The target is a translocase from Rhodobacterales: MSRLRLIGMAGGTLACALGIGYVMQRGQPAPPPIASPAPVSARDTPAAPRVEPPRPAPVRVRVAEAGAPDEALDIKKITLTSAAAEGDGDGLSRLPVTKTLPELSAAPGAVLPGTPEDPEMPALGCDVMARAVPGPMAMVDFSVSAPCLGNSRLVVHHSGMTFSAVTDADGDLNVTIPALAERAVFIAAFDNGEGAVATTRLADIADYDRVVLQWQGRAGFQIHAREFGASYGDPGHVWSGATPPAEPEHATGSVIRLGTQDALSPLLAEVYTFPARTADRSGTIALSVETEVTQDNCGRDISAQLLQRQGEDRVRTRQLDLAVPDCSATGDFLVLNNLLDDLKIAAK

The starting design was an 85-residue minibinder: GFYLIAQDDDDVAVFVKDNPDGSQTVVIVYVEDDSFFLQYFSPDRSLEIELGEPDVDSPEEMYERMLDIVDRFEDRFEDLLDDLD

The site had two main parts. The binder's fifth strand paired with the backbone of target Lys76 to Ser82, while its sheet covered a largely nonpolar target patch around Val185, Ile187, Ala189 and Val197, bordered by His157 and Arg183. All structures and binding effects here are computed predictions, not measurements.

## Trial 1: positions 32 and 33

The binder bearing glutamate 32 to lysine and aspartate 33 to glutamine was predicted to stick far worse than the starting design. Binder Glu32 had formed salt bridges with target Arg183 and Arg201, whereas Asp33 had no lasting contact. The variant could not be placed reliably, but a lysine repelling those arginines is a plausible cause.

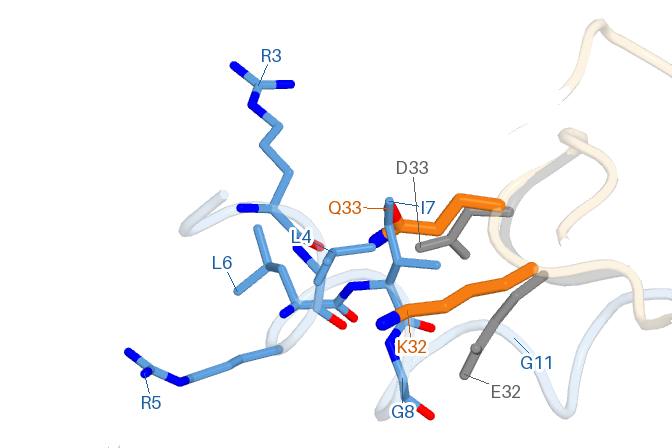
Glutamate 32 to lysine and aspartate 33 to glutamine on the earlier pose, with old side chains gray, new ones orange, and target residues, including Arg3 and Arg5, blue. Throughout, dashed lines are the polar contacts of just the one model drawn; the text goes by what most predictions agree on, which may be fewer bonds.

## Trial 2: positions 5 and 8

There was reason to expect that isoleucine 5 to leucine with aspartate 8 to asparagine made binding stronger. Binder Leu5 still lay against target Ala189 and Gly195, though without the backbone hydrogen bond to Gly195. Binder Asn8 rested on target Val197, which the aspartate had only grazed. Removing a charge beside a nonpolar residue may have helped, but the pose also changed. Both changes were carried forward.

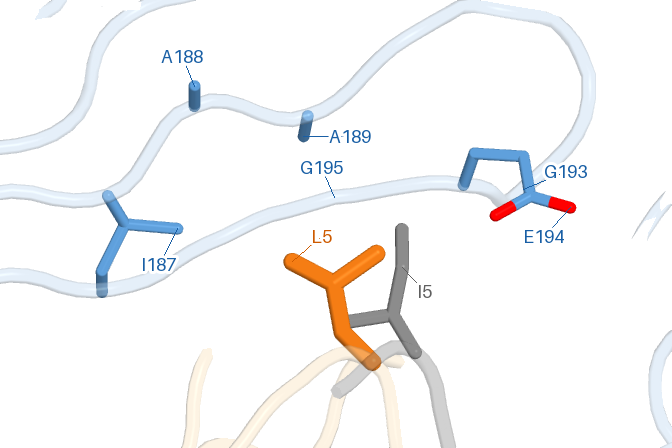
Isoleucine 5 to leucine near target Ala189 and Gly195, with the old binder laid onto the new pose.

## Trial 3: positions 24 and 41

Glutamine 24 to histidine with phenylalanine 41 to tyrosine produced much weaker predicted binding than the best design so far. Binder Gln24 had hydrogen-bonded to target His157; in a different pose, His24 bonded to the backbone of target Pro102 instead. Binder Tyr41 kept target Ser159 and Gly160 and added His157, so I suspect the loss at position 24.

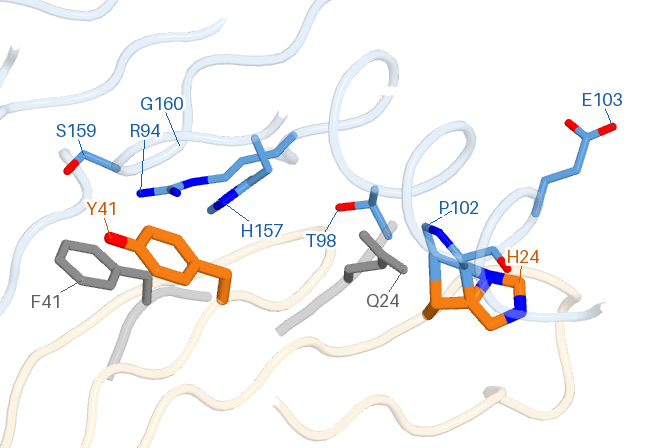
Glutamine 24 to histidine and phenylalanine 41 to tyrosine, with target Pro102, His157, Ser159 and Gly160.

## Trial 4: positions 7 and 8

Glutamine 7 to tryptophan with asparagine 8 to methionine was modelled as strongly affinity-reducing. Binder Gln7 had hydrogen-bonded to the backbone of target Gly8, while Trp7 found no stable partner. Binder Met8 stayed on target Val197. The lost bond or the added bulk may account for the result, which came with a different pose.

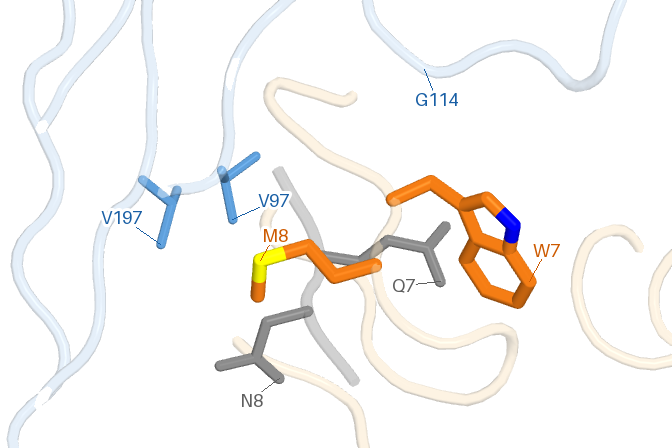
Glutamine 7 to tryptophan and asparagine 8 to methionine, with target Val97, Gly114 and Val197, overlaid in the new pose.

## Trial 5: positions 5, 46, 47 and 72

Leucine 5 to lysine, serine 46 to alanine, leucine 47 to aspartate and arginine 72 to lysine were together expected to weaken binding greatly. Binder Leu5 had covered target Ala189, Leu47 had sat against target Ile78 and Leu80, and Ser46 had hydrogen-bonded to target Thr81. No dependable pose emerged, but burying charges against nonpolar surfaces was probably costly.

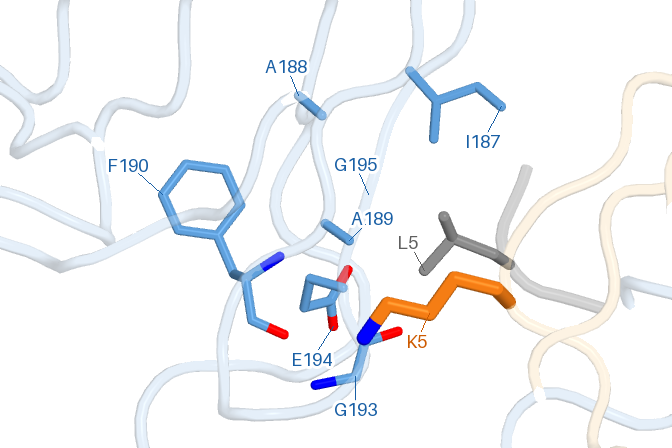
Leucine 5 to lysine on the earlier pose, near target Ile187, Ala189 and Gly195.

## Trial 6: positions 3, 23, 24 and 26

Versus the best design so far, the variant with tyrosine 3 to isoleucine, serine 23 to valine, glutamine 24 to histidine and valine 26 to alanine was predicted to be much the weaker binder. In a changed pose, binder positions 24 and 26 both lost target His157, and position 3 lost target Leu18. Binder Val23 merely brushed target Leu101. As in trial 3, disturbing the contacts around target His157 may have mattered.

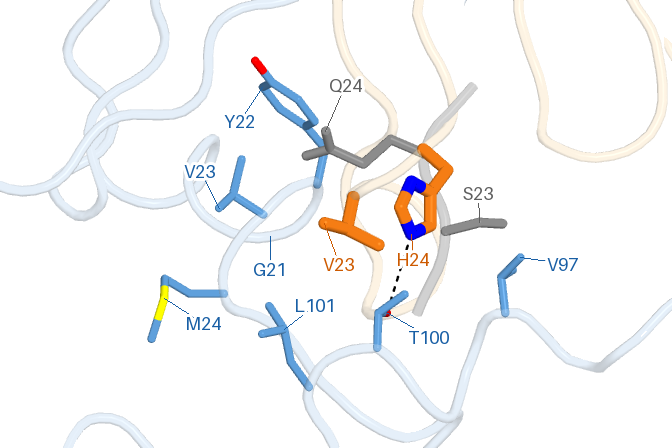
Glutamine 24 to histidine and serine 23 to valine, with target residues including Val97, Thr100 and Leu101.

## Trial 7: positions 5 and 53

The binder bearing leucine 5 to histidine and glutamate 53 to aspartate was computed to stick far worse. The changes replaced the leucine on target Ala189 and Gly195 with a polar ring and shortened a side chain that had formed a salt bridge with target Arg3. Either could have hurt, and the variant's placement was too uncertain to tell.

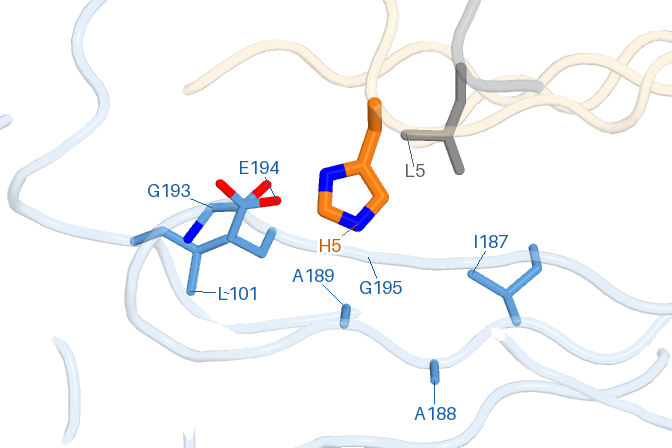
Leucine 5 to histidine, with target Ile187, Ala189 and Gly195.

## Trial 8: positions 30, 41, 68 and 76

There was reason to expect stronger binding from tyrosine 30 to phenylalanine, phenylalanine 41 to tyrosine, aspartate 68 to glutamate and arginine 76 to glutamine. The aromatic positions kept their partners, while the binder's helix gained contacts in a new pose. The longer Glu68 reached target Pro69. Where binder Arg76 had hardly touched anything, Gln76 nestled against target Ala72 and Leu73 and hydrogen-bonded to the latter's backbone. A better-seated helix is my inference, as no change was tested alone. All four were carried forward.

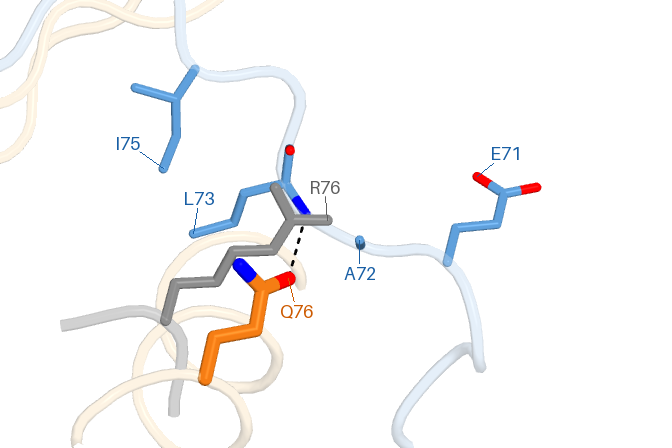
Arginine 76 to glutamine near target Ala72 and Leu73, overlaid in the new pose.

## Trial 9: positions 30 and 45

Phenylalanine 30 to glutamine with arginine 45 to glutamate produced weaker modelled binding than the best design so far. Binder Phe30 had leaned on target Arg183, whereas Gln30, in another pose, only skimmed target Val185. Binder position 45 grazed target Ser82 either way. Aromatic rings stack well against arginine, so losing the ring was the likelier cost.

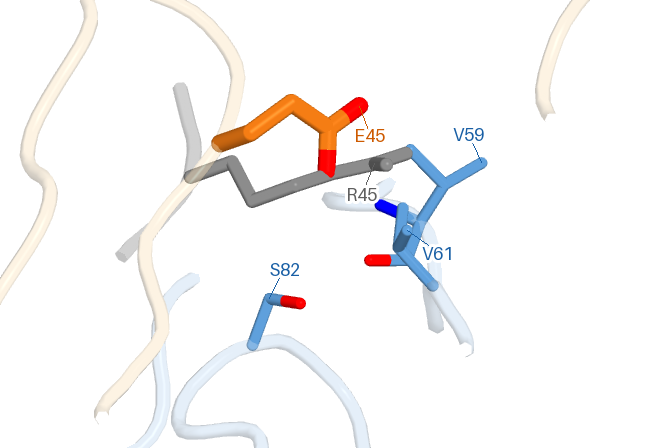
Arginine 45 to glutamate, with target Val59, Val61 and Ser82, overlaid in the new pose.

## Trial 10: positions 4, 46, 56 and 63

Leucine 4 to phenylalanine, serine 46 to glycine, valine 56 to tyrosine and tyrosine 63 to phenylalanine were together predicted to be roughly affinity-neutral. Binder Gly46 lacked the serine hydroxyl but kept backbone pairing with target Thr81. Binder Phe4 added packing against target Val61, while Phe2 lost its packing on target Val63 as the pose shifted. Gains and losses may have cancelled, and the changes were not kept.

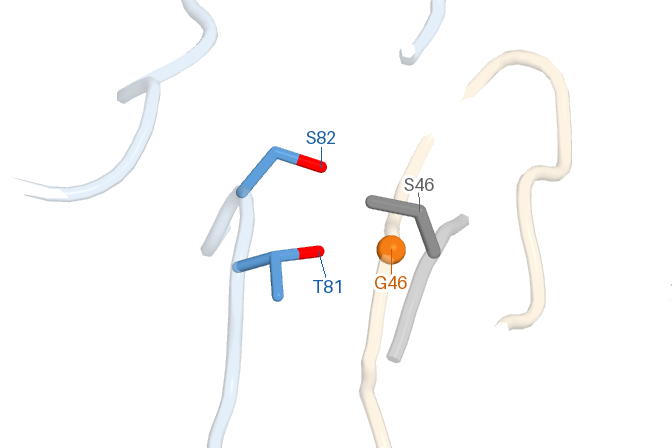
Serine 46 to glycine beside target Thr81 and Ser82.

## Trial 11: positions 3, 22, 32 and 46

Tyrosine 3 to leucine, glycine 22 to asparagine, glutamate 32 to aspartate and serine 46 to threonine were expected to weaken binding. Binder Leu3 lost target Arg60 and Arg62, and Asp32, perhaps too short, no longer formed the salt bridge with target Arg183. Binder Thr46 preserved strand pairing, but the pose shifted, and Gln24 and Val26 left target His157. Any of these losses could have contributed.

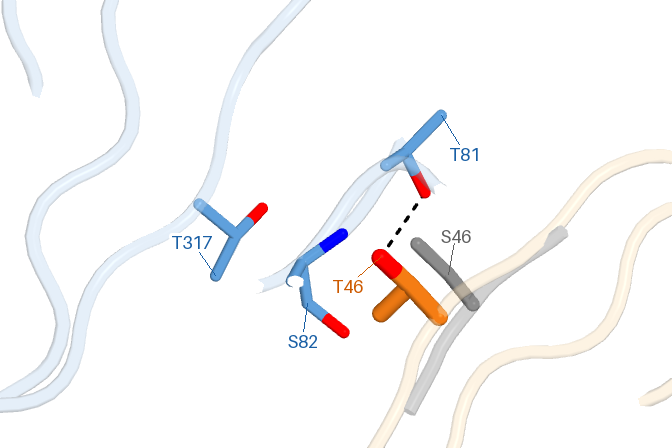
Serine 46 to threonine, with target Thr81, Ser82 and Thr317.

## Trial 12: positions 5 and 68

Versus the best design so far, leucine 5 to valine with glutamate 68 to arginine gave the weaker predicted binder. With a shift in pose, binder Val5 regained the backbone bond to target Gly195 but lost Glu194, and binder Arg68 lost target Pro69. The restored bond apparently did not make up for the lost packing.

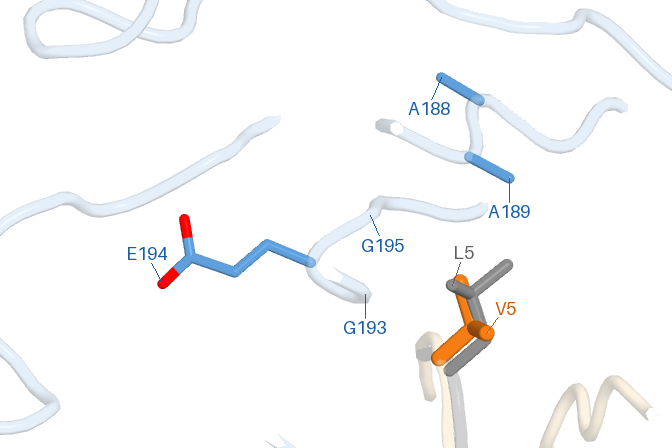
Leucine 5 to valine near target Ala189, Glu194 and Gly195, overlaid in the new pose.

## Trial 13: positions 8, 47, 49 and 76

The binder bearing asparagine 8 to aspartate, leucine 47 to phenylalanine, isoleucine 49 to phenylalanine and glutamine 76 to arginine was predicted to stick worse. In a different pose, the reversions at 8 and 76 loosened contact with target Val197 and removed the bond to target Leu73. Binder Phe47 lost its backbone bond to target Thr81, and Phe49 lost target Ile75, suggesting that bulky rings fitted this strand poorly.

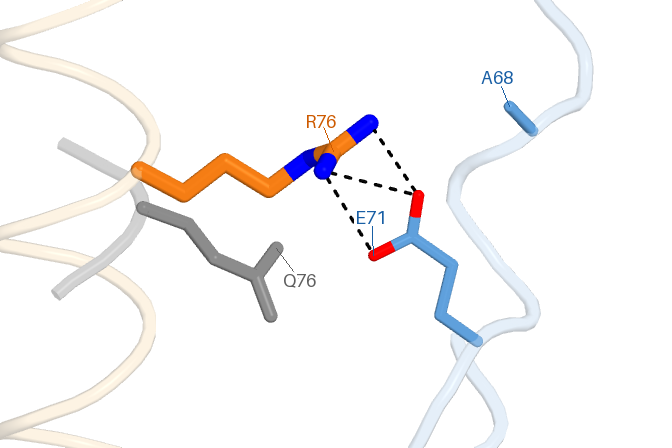
Glutamine 76 to arginine, with target Ala68 and Glu71, overlaid in the new pose.

## Trial 14: positions 3 and 41

There was reason to expect weaker binding from tyrosine 3 to phenylalanine with tyrosine 41 to glutamine. Binder Phe3 retained target Arg60 and Arg62, but Gln41 touched only target Ser159, losing Gly160. The shifted pose also shed packing on target Val63 and Pro69. A flat ring probably covers glycine better, although the missing hydroxyl at binder position 3 could also have mattered.

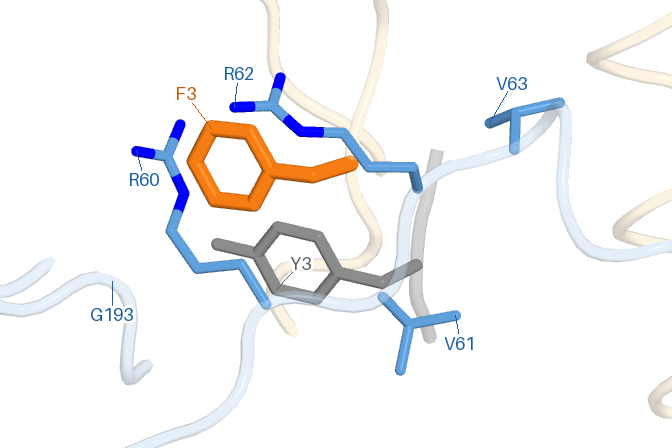
Tyrosine 3 to phenylalanine near target Arg60, Val61, Arg62 and Val63.

## Trial 15: positions 44, 46, 51 and 72

Aspartate 44 to glutamate, serine 46 to glutamine, leucine 51 to tyrosine and arginine 72 to lysine produced weaker computed binding. Binder Gln46 kept backbone pairing with target Thr81 but lost the serine's other hydrogen bonds. Binder Lys72 lacked the arginine's bond to the backbone of target Glu71, while Tyr51 kept the leucine's partners. The pose shifted too, parting binder Phe2 from target Val63, so the cost may have been spread widely.

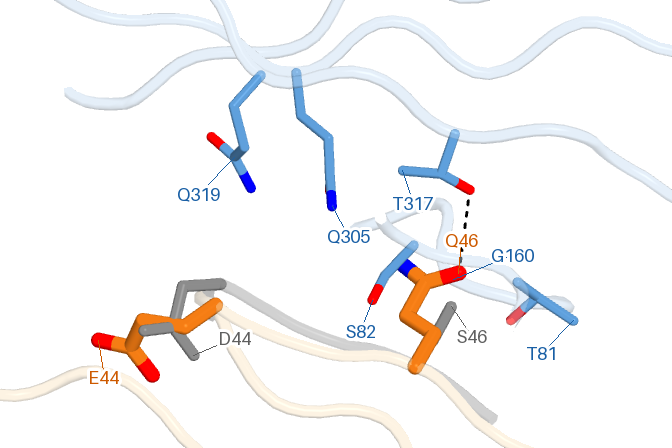
Serine 46 to glutamine and aspartate 44 to glutamate, with target Thr81, Ser82 and Gln305, overlaid in the new pose.

## The resulting design

The overall best came from trial 8 and differed from the start by Leu5, Asn8, Phe30, Tyr41, Glu68 and Gln76: GFYLLAQNDDDVAVFVKDNPDGSQTVVIVFVEDDSFFLQYYSPDRSLEIELGEPDVDSPEEMYERMLEIVDRFEDQFEDLLDDLD

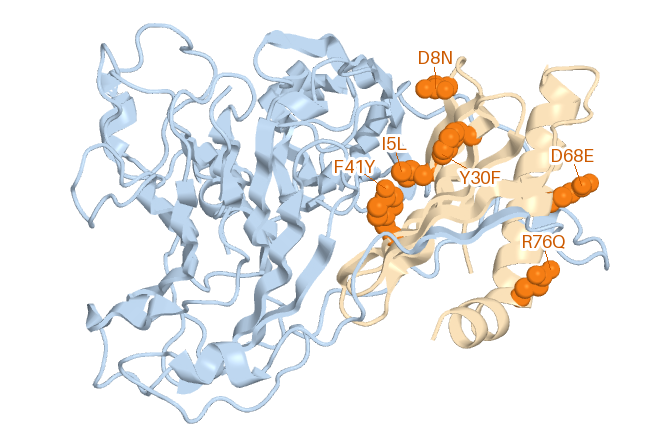
The final complex, with the target pale blue, the binder pale orange and side chains that differ from the start as orange spheres.

## What this target wants

Every trial combined changes, so preferences at single positions are inferences. The predictions favored a binder strand at positions 46 to 50 paired with target Lys76 to Thr81, with aliphatic Leu47 and Ile49 against target Leu80, Ile78 and Ile75. Serine suited position 46, though glycine appeared tolerable.

On the binder's sheet, they favored leucine at 5, neutral asparagine at 8 beside target Val197, and Gln24 and Val26 on target His157. They also favored an aromatic ring at 41 over target Ser159 and Gly160, and a ring at 30 plus glutamate at 32 against target Arg183. On the binder's helix, the long polar side chains of Glu68, Arg72 and Gln76 suited the target loop from Pro69 to Leu73.

The predictions argued against lysine or histidine at binder position 5, histidine at 24, a reversed charge or shorter acid at 32, glutamine at 30 or 41, aspartate at 47, and bulky rings at 47 and 49.